The target was a TonB-dependent receptor-like beta-barrel domain-containing protein from Siphonobacter sp. BAB-5385.

Target sequence: MGFDQDLNRKWSLNSRILYARFSYRSFAPSQGFALVQDAKFHLGKLSVTGRLAYFHTNDYDSRIYVYESDVLAAFSIPAYADVGWRSYLLVHYGFSKRWDGWLRLSRTQLLNQPTVGSGFDEIPYPYRTDVKVQLRYRW

Starting nanobody, numbered sequentially along the chain: EVKLVESGGGLVQPGGSLRLSCAASGSDFTFIAMGWYRQTPGKQRDLVADINIQGTIYYGDSVKGRFTISRDNTKNTVYLQMNSLKPEDTAVYYCYGLLFNYEYYWGQGTQVTVSS

This is the structural model for those sequences.
């Protein structure tokens, strides 16, 4: 019995240009764009999803909500605003018939702001890195 | 056709509270974000707060700690609890909703006046 060495990797690439325009009545207009590059890789029990995005908005009014892949029980639709980079890596692995798990690393780096977030969630640095781990047991 | 209807505005004394509501009617759509802008005559608009479909919140600096936004996704309704109101909060408050296709929908506005 040999090891299965089928290297027919499945790659999926997706490139997007997103544009947002805020305009209403006498409000000062605002606009922004984002360049989003996604890549997905599947091989056997391993799935990897990656994103690198550059965003540039005049202010928060032209923020761009972008769907992101997340661990099984969650999805996210963060707002990309101001000027910076957003990246994440999501790894899913089936350990056995009953166990699988996810690891997600994500980072937001702002180029034109001293802080990330607002209110009680404000980070006093121009970057934020997050890590999520999830395990699932199926009986 | 989607319509947004605000309610809860009015006149209140400094230090008082008001609760604004904004409901979408006639809609099978879900908004990815809902929120509030305000406009004082002669000034630029001011983003008061918004909340996305997952509950992530943004507050404008002038209202954080005093205002609380929430939403009911099953009713396409957004709420703004405004506490410790100041004369500077006097404005027309506009509700908005944003669809996944990046279209904005706006209410007609509701007047909030904070005066002794």
């Amino acid at each position: 019995m040999g090891f299965d060495q089928d290297l027919n990797r499945k790659w999926s690439l997706n490139s997007r240009i997103l544009y947002a325009r805020f305009s209403y009545r006498s409000f000062a207009p605002s606009q922004g764009f984002a360049l989003v590059q996604d890549a997905k890789f599947h091989l056997g029990k391993l799935s990897v999803t990656g994103r690198l995005a550059y965003f540039h908005t005049n202010d928060y009014d032209s923020r761009i909500y972008v769907y992101e892949s997340d661990v099984l029980a969650a999805f996210s639709i963060p707002a990309y605003a101001d000027v910076g980079w957003r990246s994440y890596l999501l790894v899913h692995y089936g350990f056995s018939k009953r166990w699988d798990g996810w690891l997600r690393l994500s980072r937001t780096q702002l180029l034109n702001q001293p802080t990330v977030g607002s209110g009680f969630d404000e980070i006093p640095y121009p970057y934020r890195t997050d890590v999520k781990v999830q395990l699932r047991y199926r009986w | 056709e989607v319509k947004l209807v605000e309610s809860g505005g009015g006149l209140v004394q400094p230090g008082g509270s008001l609760r604004l509501s904004c409901a979408a009617s006639g809609s099978d759509f879900t908004f990815i974000a809902m929120g509030w802008y305000r406009q004082t005559p002669g000034k630029q608009r001011d983003l008061v707060a918004d909340i996305n479909i997952q509950g992530t919140i943004y507050y404008g600096d002038s209202v954080k700690g005093r205002f609380t936004i929430s939403r009911d996704n099953t009713k396409n309704t957004v709420y703004l609890q405004m506490n410790s109101l100041k004369p500077e909060d006097t404005a027309v408050y506009y509700c908005y909703g944003l669809l996944f296709n990046y279209e904005y929908y706006w209410g007609q506005g509701t007047q909030v006046t904070v005066s002794s």

All structures and binding outcomes here were predicted by computation, and none was measured.

## Step 1: Y96I

In the binder's CDR3, Y96 hydrogen-bonded to target R63. Replacing it with isoleucine was predicted to be strongly deleterious, and the starting design remained the running best. The variant could not be placed reliably, probably because isoleucine lacks both the reach and the hydroxyl to engage that arginine.

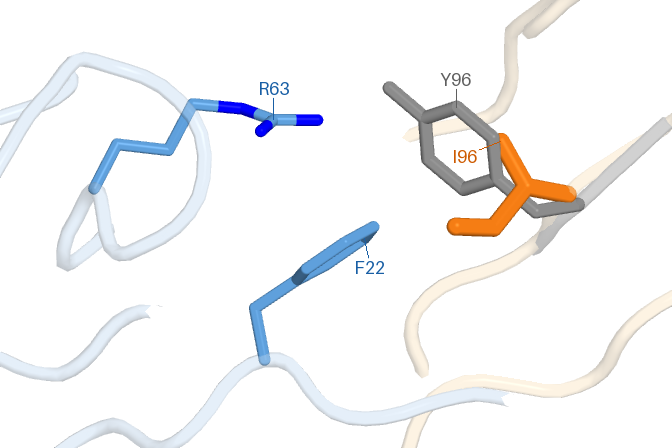
Y96I overlaid on the earlier pose, with the old side chain gray, the new one orange and target F22 and R63 blue. Each close-up shows one of several predicted models, with close polar atoms joined by dashes; the text follows the consensus of the predictions, so the two can differ.

## Step 2: Y59K

CDR2 residue Y59 used its backbone to hydrogen-bond to target S118. Lysine was predicted to be neutral and was not kept. K59 made no persistent target contact, suggesting that the bond contributed little.

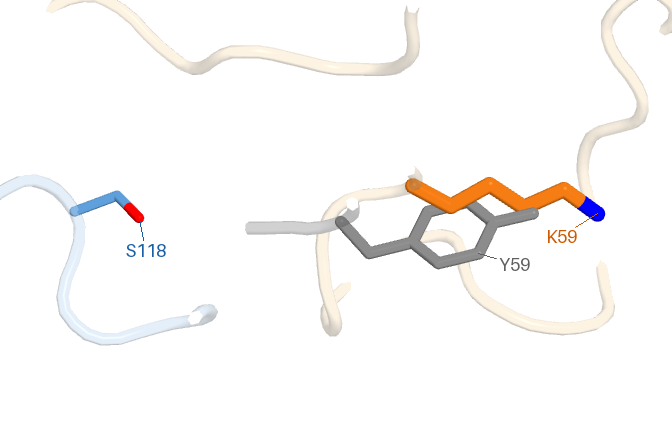
Y59K beside target S118.

## Step 3: Y58F+Y96K

Binder Y58, in CDR2, lay against target Y60 and S118, while Y96 bonded to target R63. Computed binding went down sharply, and the pair was dropped. No dependable pose emerged. Lysine near an arginine could be repelled, although Y58F may have shared the blame.

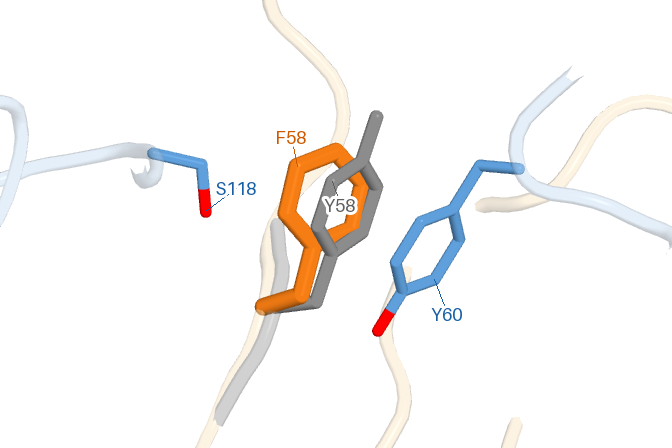
Y58F overlaid on the earlier pose, near target Y60 and S118.

## Step 4: A33V+Y59F

A33 in CDR1 touched target Y65, and binder Y59 made its backbone bond to target S118. The variant scored level with the running best and was set aside. Both contacts survived, as might be expected for a modest enlargement and a bond needing no side chain. Hydrogen bonds from binder D50 to target Y65 and from binder Q54 to the target I77 backbone disappeared without evident net cost.

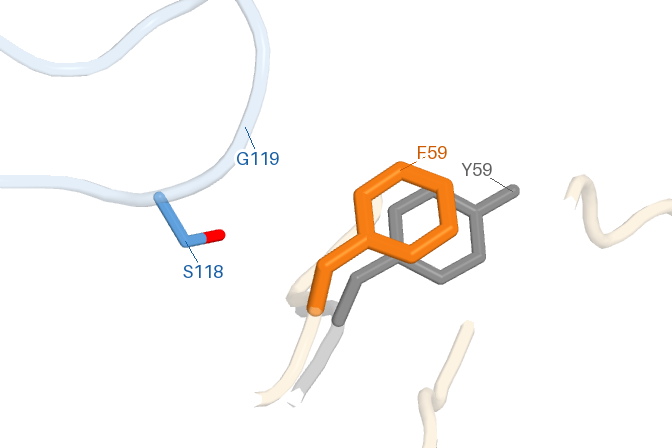
Y59F with target S118 and G119.

## Step 5: D28T+Q54N

D28 in CDR1 had no lasting target contact. Q54 in CDR2 hydrogen-bonded to the target backbone at F75 and I77 and rested against F75 and S76. The pair was predicted to be neutral and was not adopted. T28 stayed unengaged, and N54 kept both bonds without the packing, so a shorter amide apparently sufficed.

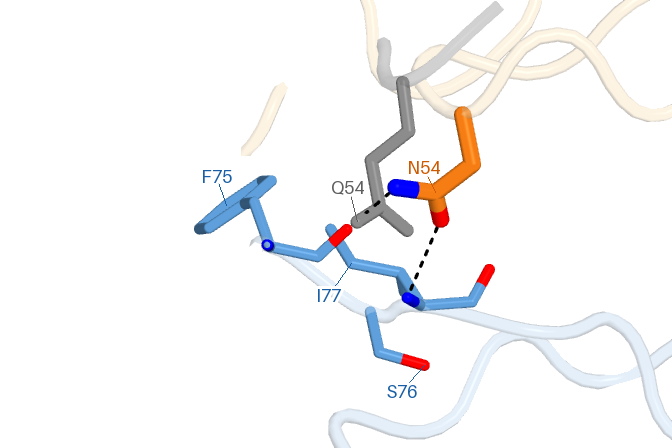
Q54N beside target F75, S76 and I77.

## Step 6: I32M

CDR1 residue I32 leaned on target Y65. Methionine scored far below the running best and was discarded. Its binding arrangement was uncertain, but a flexible, unbranched chain may have supported the aromatic ring less well than compact isoleucine.

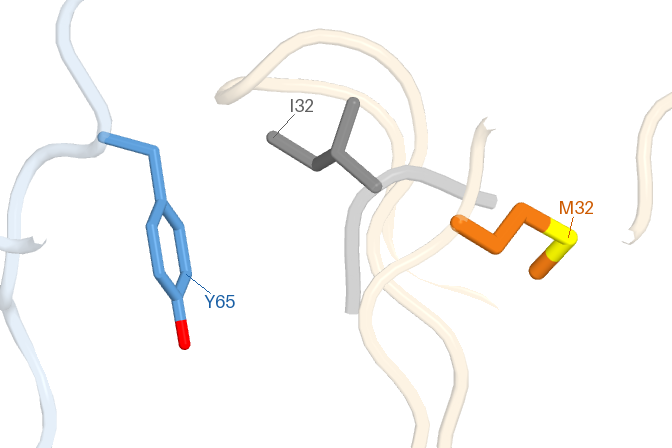
I32M next to target Y65.

## Step 7: Y58N

The ring of binder Y58 contacted target Y60 and S118. With asparagine, computed binding went up, and this variant became the running best. N58 gave up S118 but still touched target Y60 and now hydrogen-bonded to it. Other hydrogen bonds appeared from binder D50 to target Y60, binder Q39 to target S26, and binder Q44 to the target A28 backbone. The smaller, polar side chain may have let the binder settle more closely.

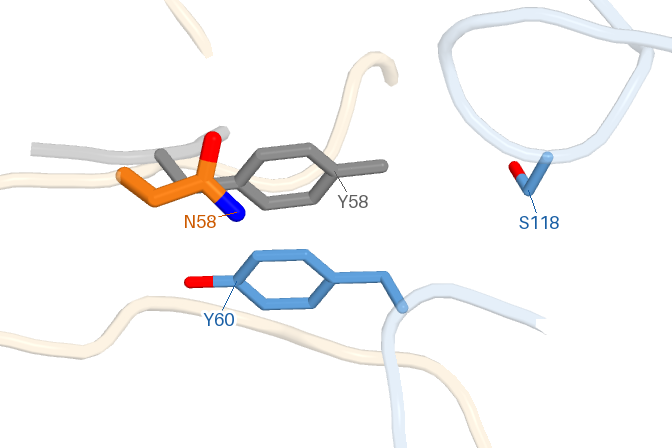
Y58N with target Y60 and S118.

## Step 8: D50N+Y102F

D50 in CDR2 formed a salt bridge with target R63 and hydrogen bonds with target Y60 and Y65. Y102 in CDR3 bonded to the backbone of that same Y65. The pair was computed to be highly unfavorable and was rejected. No reliable pose remained, and the lost charge, the lost hydroxyl or both could have been responsible.

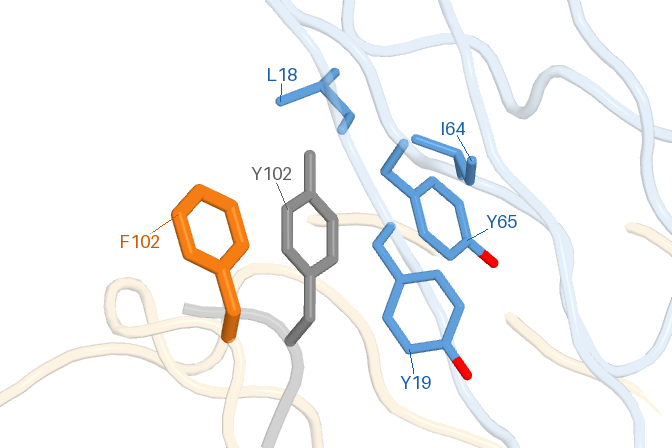
Y102F overlaid on the earlier pose, near target L18, I64 and Y65.

## Step 9: Q54N

Binder Q54 still bonded to the target backbone at F75 and I77 and touched F75 and S76. Asparagine alone left computed binding about unchanged and was not retained. N54 kept only the F75 bond, and binder N58 lost its bond to target Y60. New contacts with target S118, and a salt bridge from binder K64 to target E122, may have compensated.

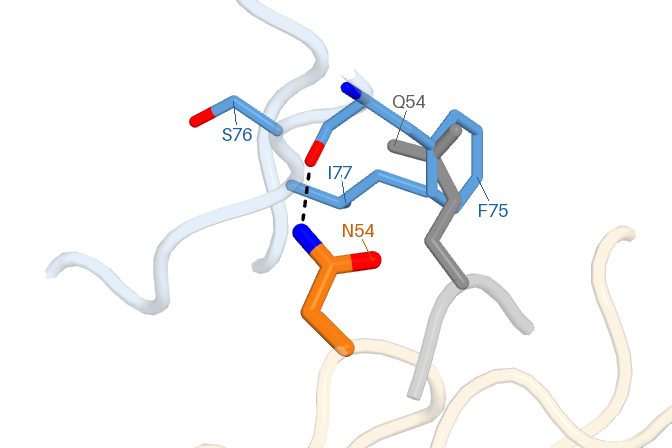
Q54N alongside target F75, S76 and I77.

## Step 10: Y104V

Y104 in CDR3 lay against target F22 and hydrogen-bonded to the target D61 backbone. Valine greatly underperformed in silico, so tyrosine stayed. The complex could not be modelled with confidence. Valine was probably too short to replace the ring, and it had no hydroxyl to offer.

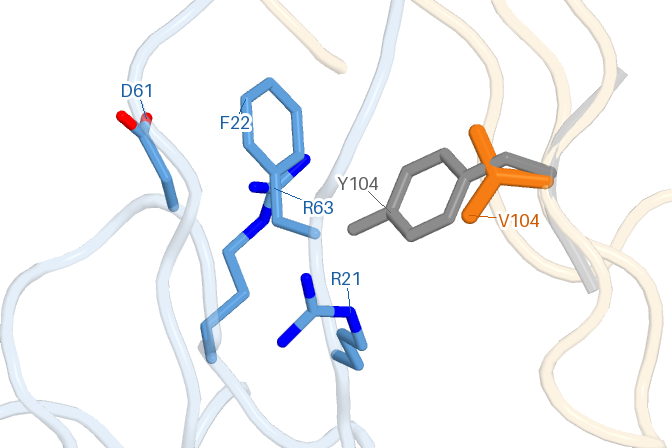
Y104V overlaid on the earlier pose, near target F22, D61 and R63.

## Step 11: Q54E+Y96D

Binder Q54 bonded to the target backbone at F75 and I77, and binder Y96 to target R63. The pair scored far below the running best and was dropped. E54 still touched target F75 and S76 but lost its hydrogen bonds and sat near the like-charged target D70. D96 only grazed target R63, and binder R45 lost its hold on target A28 and D59. Repulsion at one site and insufficient reach at the other were both plausible causes.

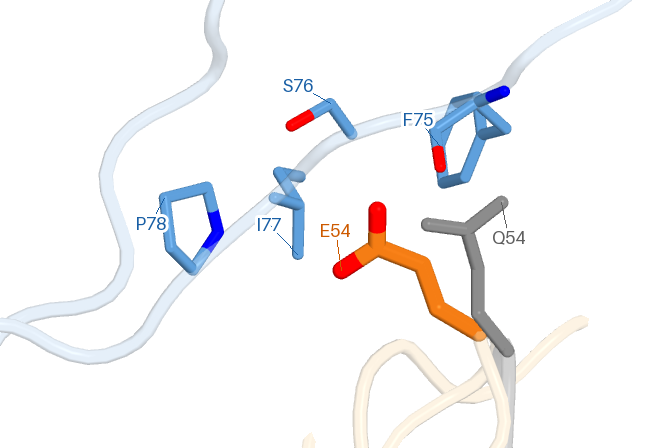
Q54E near target F75, S76 and I77, with the old binder overlaid on the new pose.

## Step 12: L98W

L98 in CDR3 rested on target Y65. Tryptophan was predicted to be neutral and was not carried forward. W98 preserved that contact, while binder Y102 exchanged its bond to the target Y65 backbone for contact with target L18. There seemed to be room for a larger hydrophobic group, but no net reward.

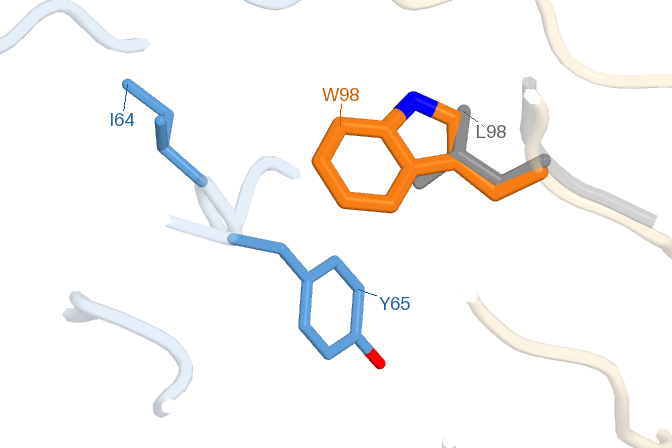
L98W beside target I64 and Y65.

## Step 13: I32S+D50F

Binder I32 now touched target Y65 and I77, while binder D50 engaged target Y60, R63 and Y65. Computed binding went down steeply, and neither replacement was kept. No trustworthy pose was found. Serine offered less hydrophobic surface and phenylalanine put bulk where a charge had been, so either could have disrupted the site.

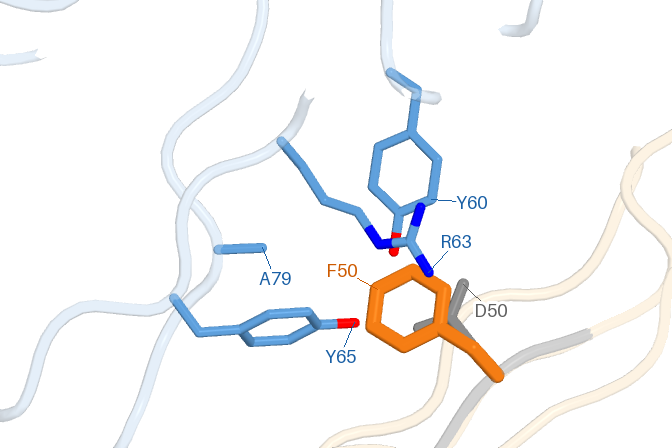
D50F overlaid on the earlier pose, among target Y60, R63 and Y65.

## Step 14: A33K

The methyl group of binder A33 sat against target Y65. Lysine was computed to be very unfavorable and was rejected. The variant had no convincing placement. Since valine had been tolerated in step 4, lysine's length or its positive charge near target R63 was the likely difficulty.

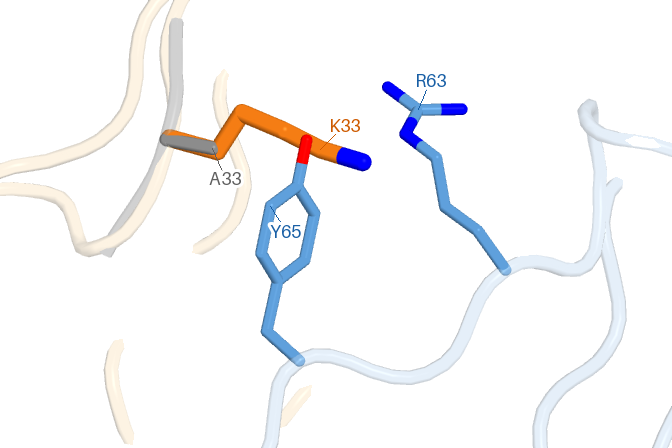
A33K overlaid on the earlier pose, near target R63 and Y65.

## Step 15: N52K+L98F

N52 in CDR2 hydrogen-bonded to the target I77 backbone, and binder L98 touched target Y65. The pair was predicted to be severely deleterious and was discarded. New contacts could not be assigned reliably. The earlier tolerance of W98 cast more suspicion on the long, charged K52, though neither replacement was tested alone.

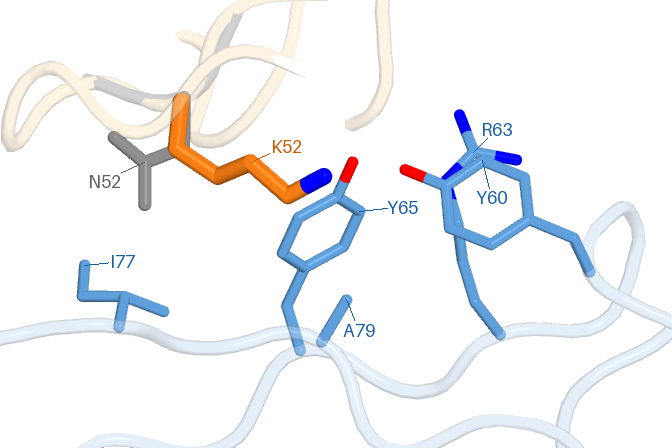
N52K overlaid on the earlier pose, near target R63, Y65 and I77.

## Step 16: D50G+Y96E

Binder D50 and Y96 both held target R63, with D50 also bonding to target Y60 and Y65. The variant underperformed by a wide margin in silico and was set aside. Its pose was unresolved. An acid at position 96 apparently could not substitute for the original arrangement around the arginine.

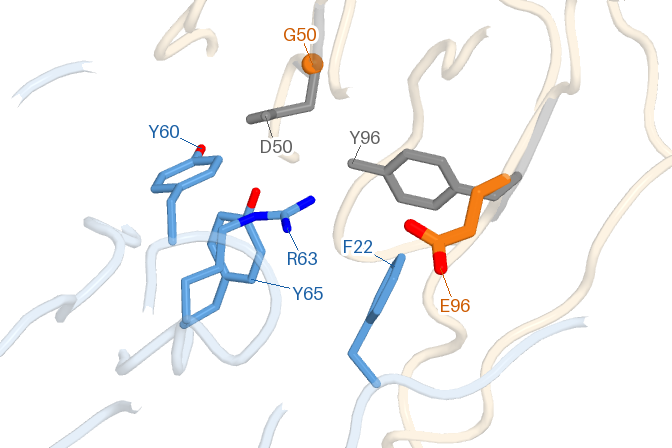
D50G+Y96E overlaid on the earlier pose, with target F22, Y60, R63 and Y65.

## Step 17: N52A+Q54N

Binder N52 and Q54 both bonded to the target I77 backbone, and Q54 also engaged target F75 and S76. The pair was predicted to be beneficial and became the running best. A52 only brushed target Y65. N54 bonded to the target F75 backbone and lay against F75 and I77, while binder I53 gained contact with F75. Because Q54N alone had been neutral, the gain probably required N52A, either by itself or together with N54. Trimming position 52 may have let CDR2 fit the target loop more snugly.

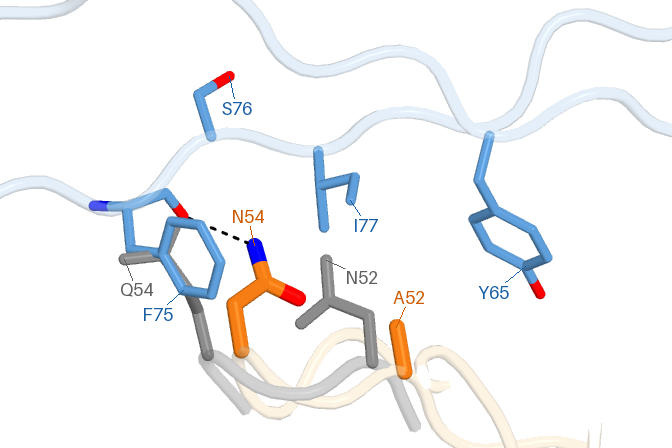
N52A+Q54N with target Y65, F75, S76 and I77.

## What the predictions favored

The best design overall carried N52A+Q54N+Y58N and scored far above the start, with moderate confidence in its predicted interface.

Final sequence: EVKLVESGGGLVQPGGSLRLSCAASGSDFTFIAMGWYRQTPGKQRDLVADIAINGTINYGDSVKGRFTISRDNTKNTVYLQMNSLKPEDTAVYYCYGLLFNYEYYWGQGTQVTVSS

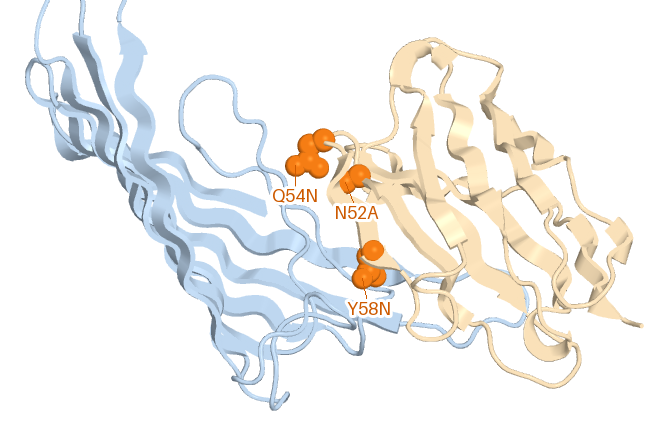
The final complex, with the target pale blue, the binder pale orange and side chains differing from the start as orange spheres.

The predictions favored a binder that met target R63 with an aspartate at position 50 and tyrosines at 37 and 96. Target Y65 was best served by compact hydrophobic residues at binder positions 32 and 33, with leucine or tryptophan at 98. Binder Y104 supplied a ring for target F22 and a hydroxyl for the target D61 backbone. Framework Y37, R45, Y94 and W106 covered the target's aromatic patch of F22, Y24 and F27, with R45 also pairing with target D59 and D61, although these binder positions were never varied.

The computed gains came from smaller CDR2 side chains: asparagine at 58 facing target Y60, and alanine at 52 with asparagine at 54 near the target's F75 to I77 loop. The predictions disfavored methionine at 32, lysine at 33 and valine at 104. They also disfavored every variant that replaced D50 or Y96, and those carrying K52 or E54, though among these only Y96I was tested alone.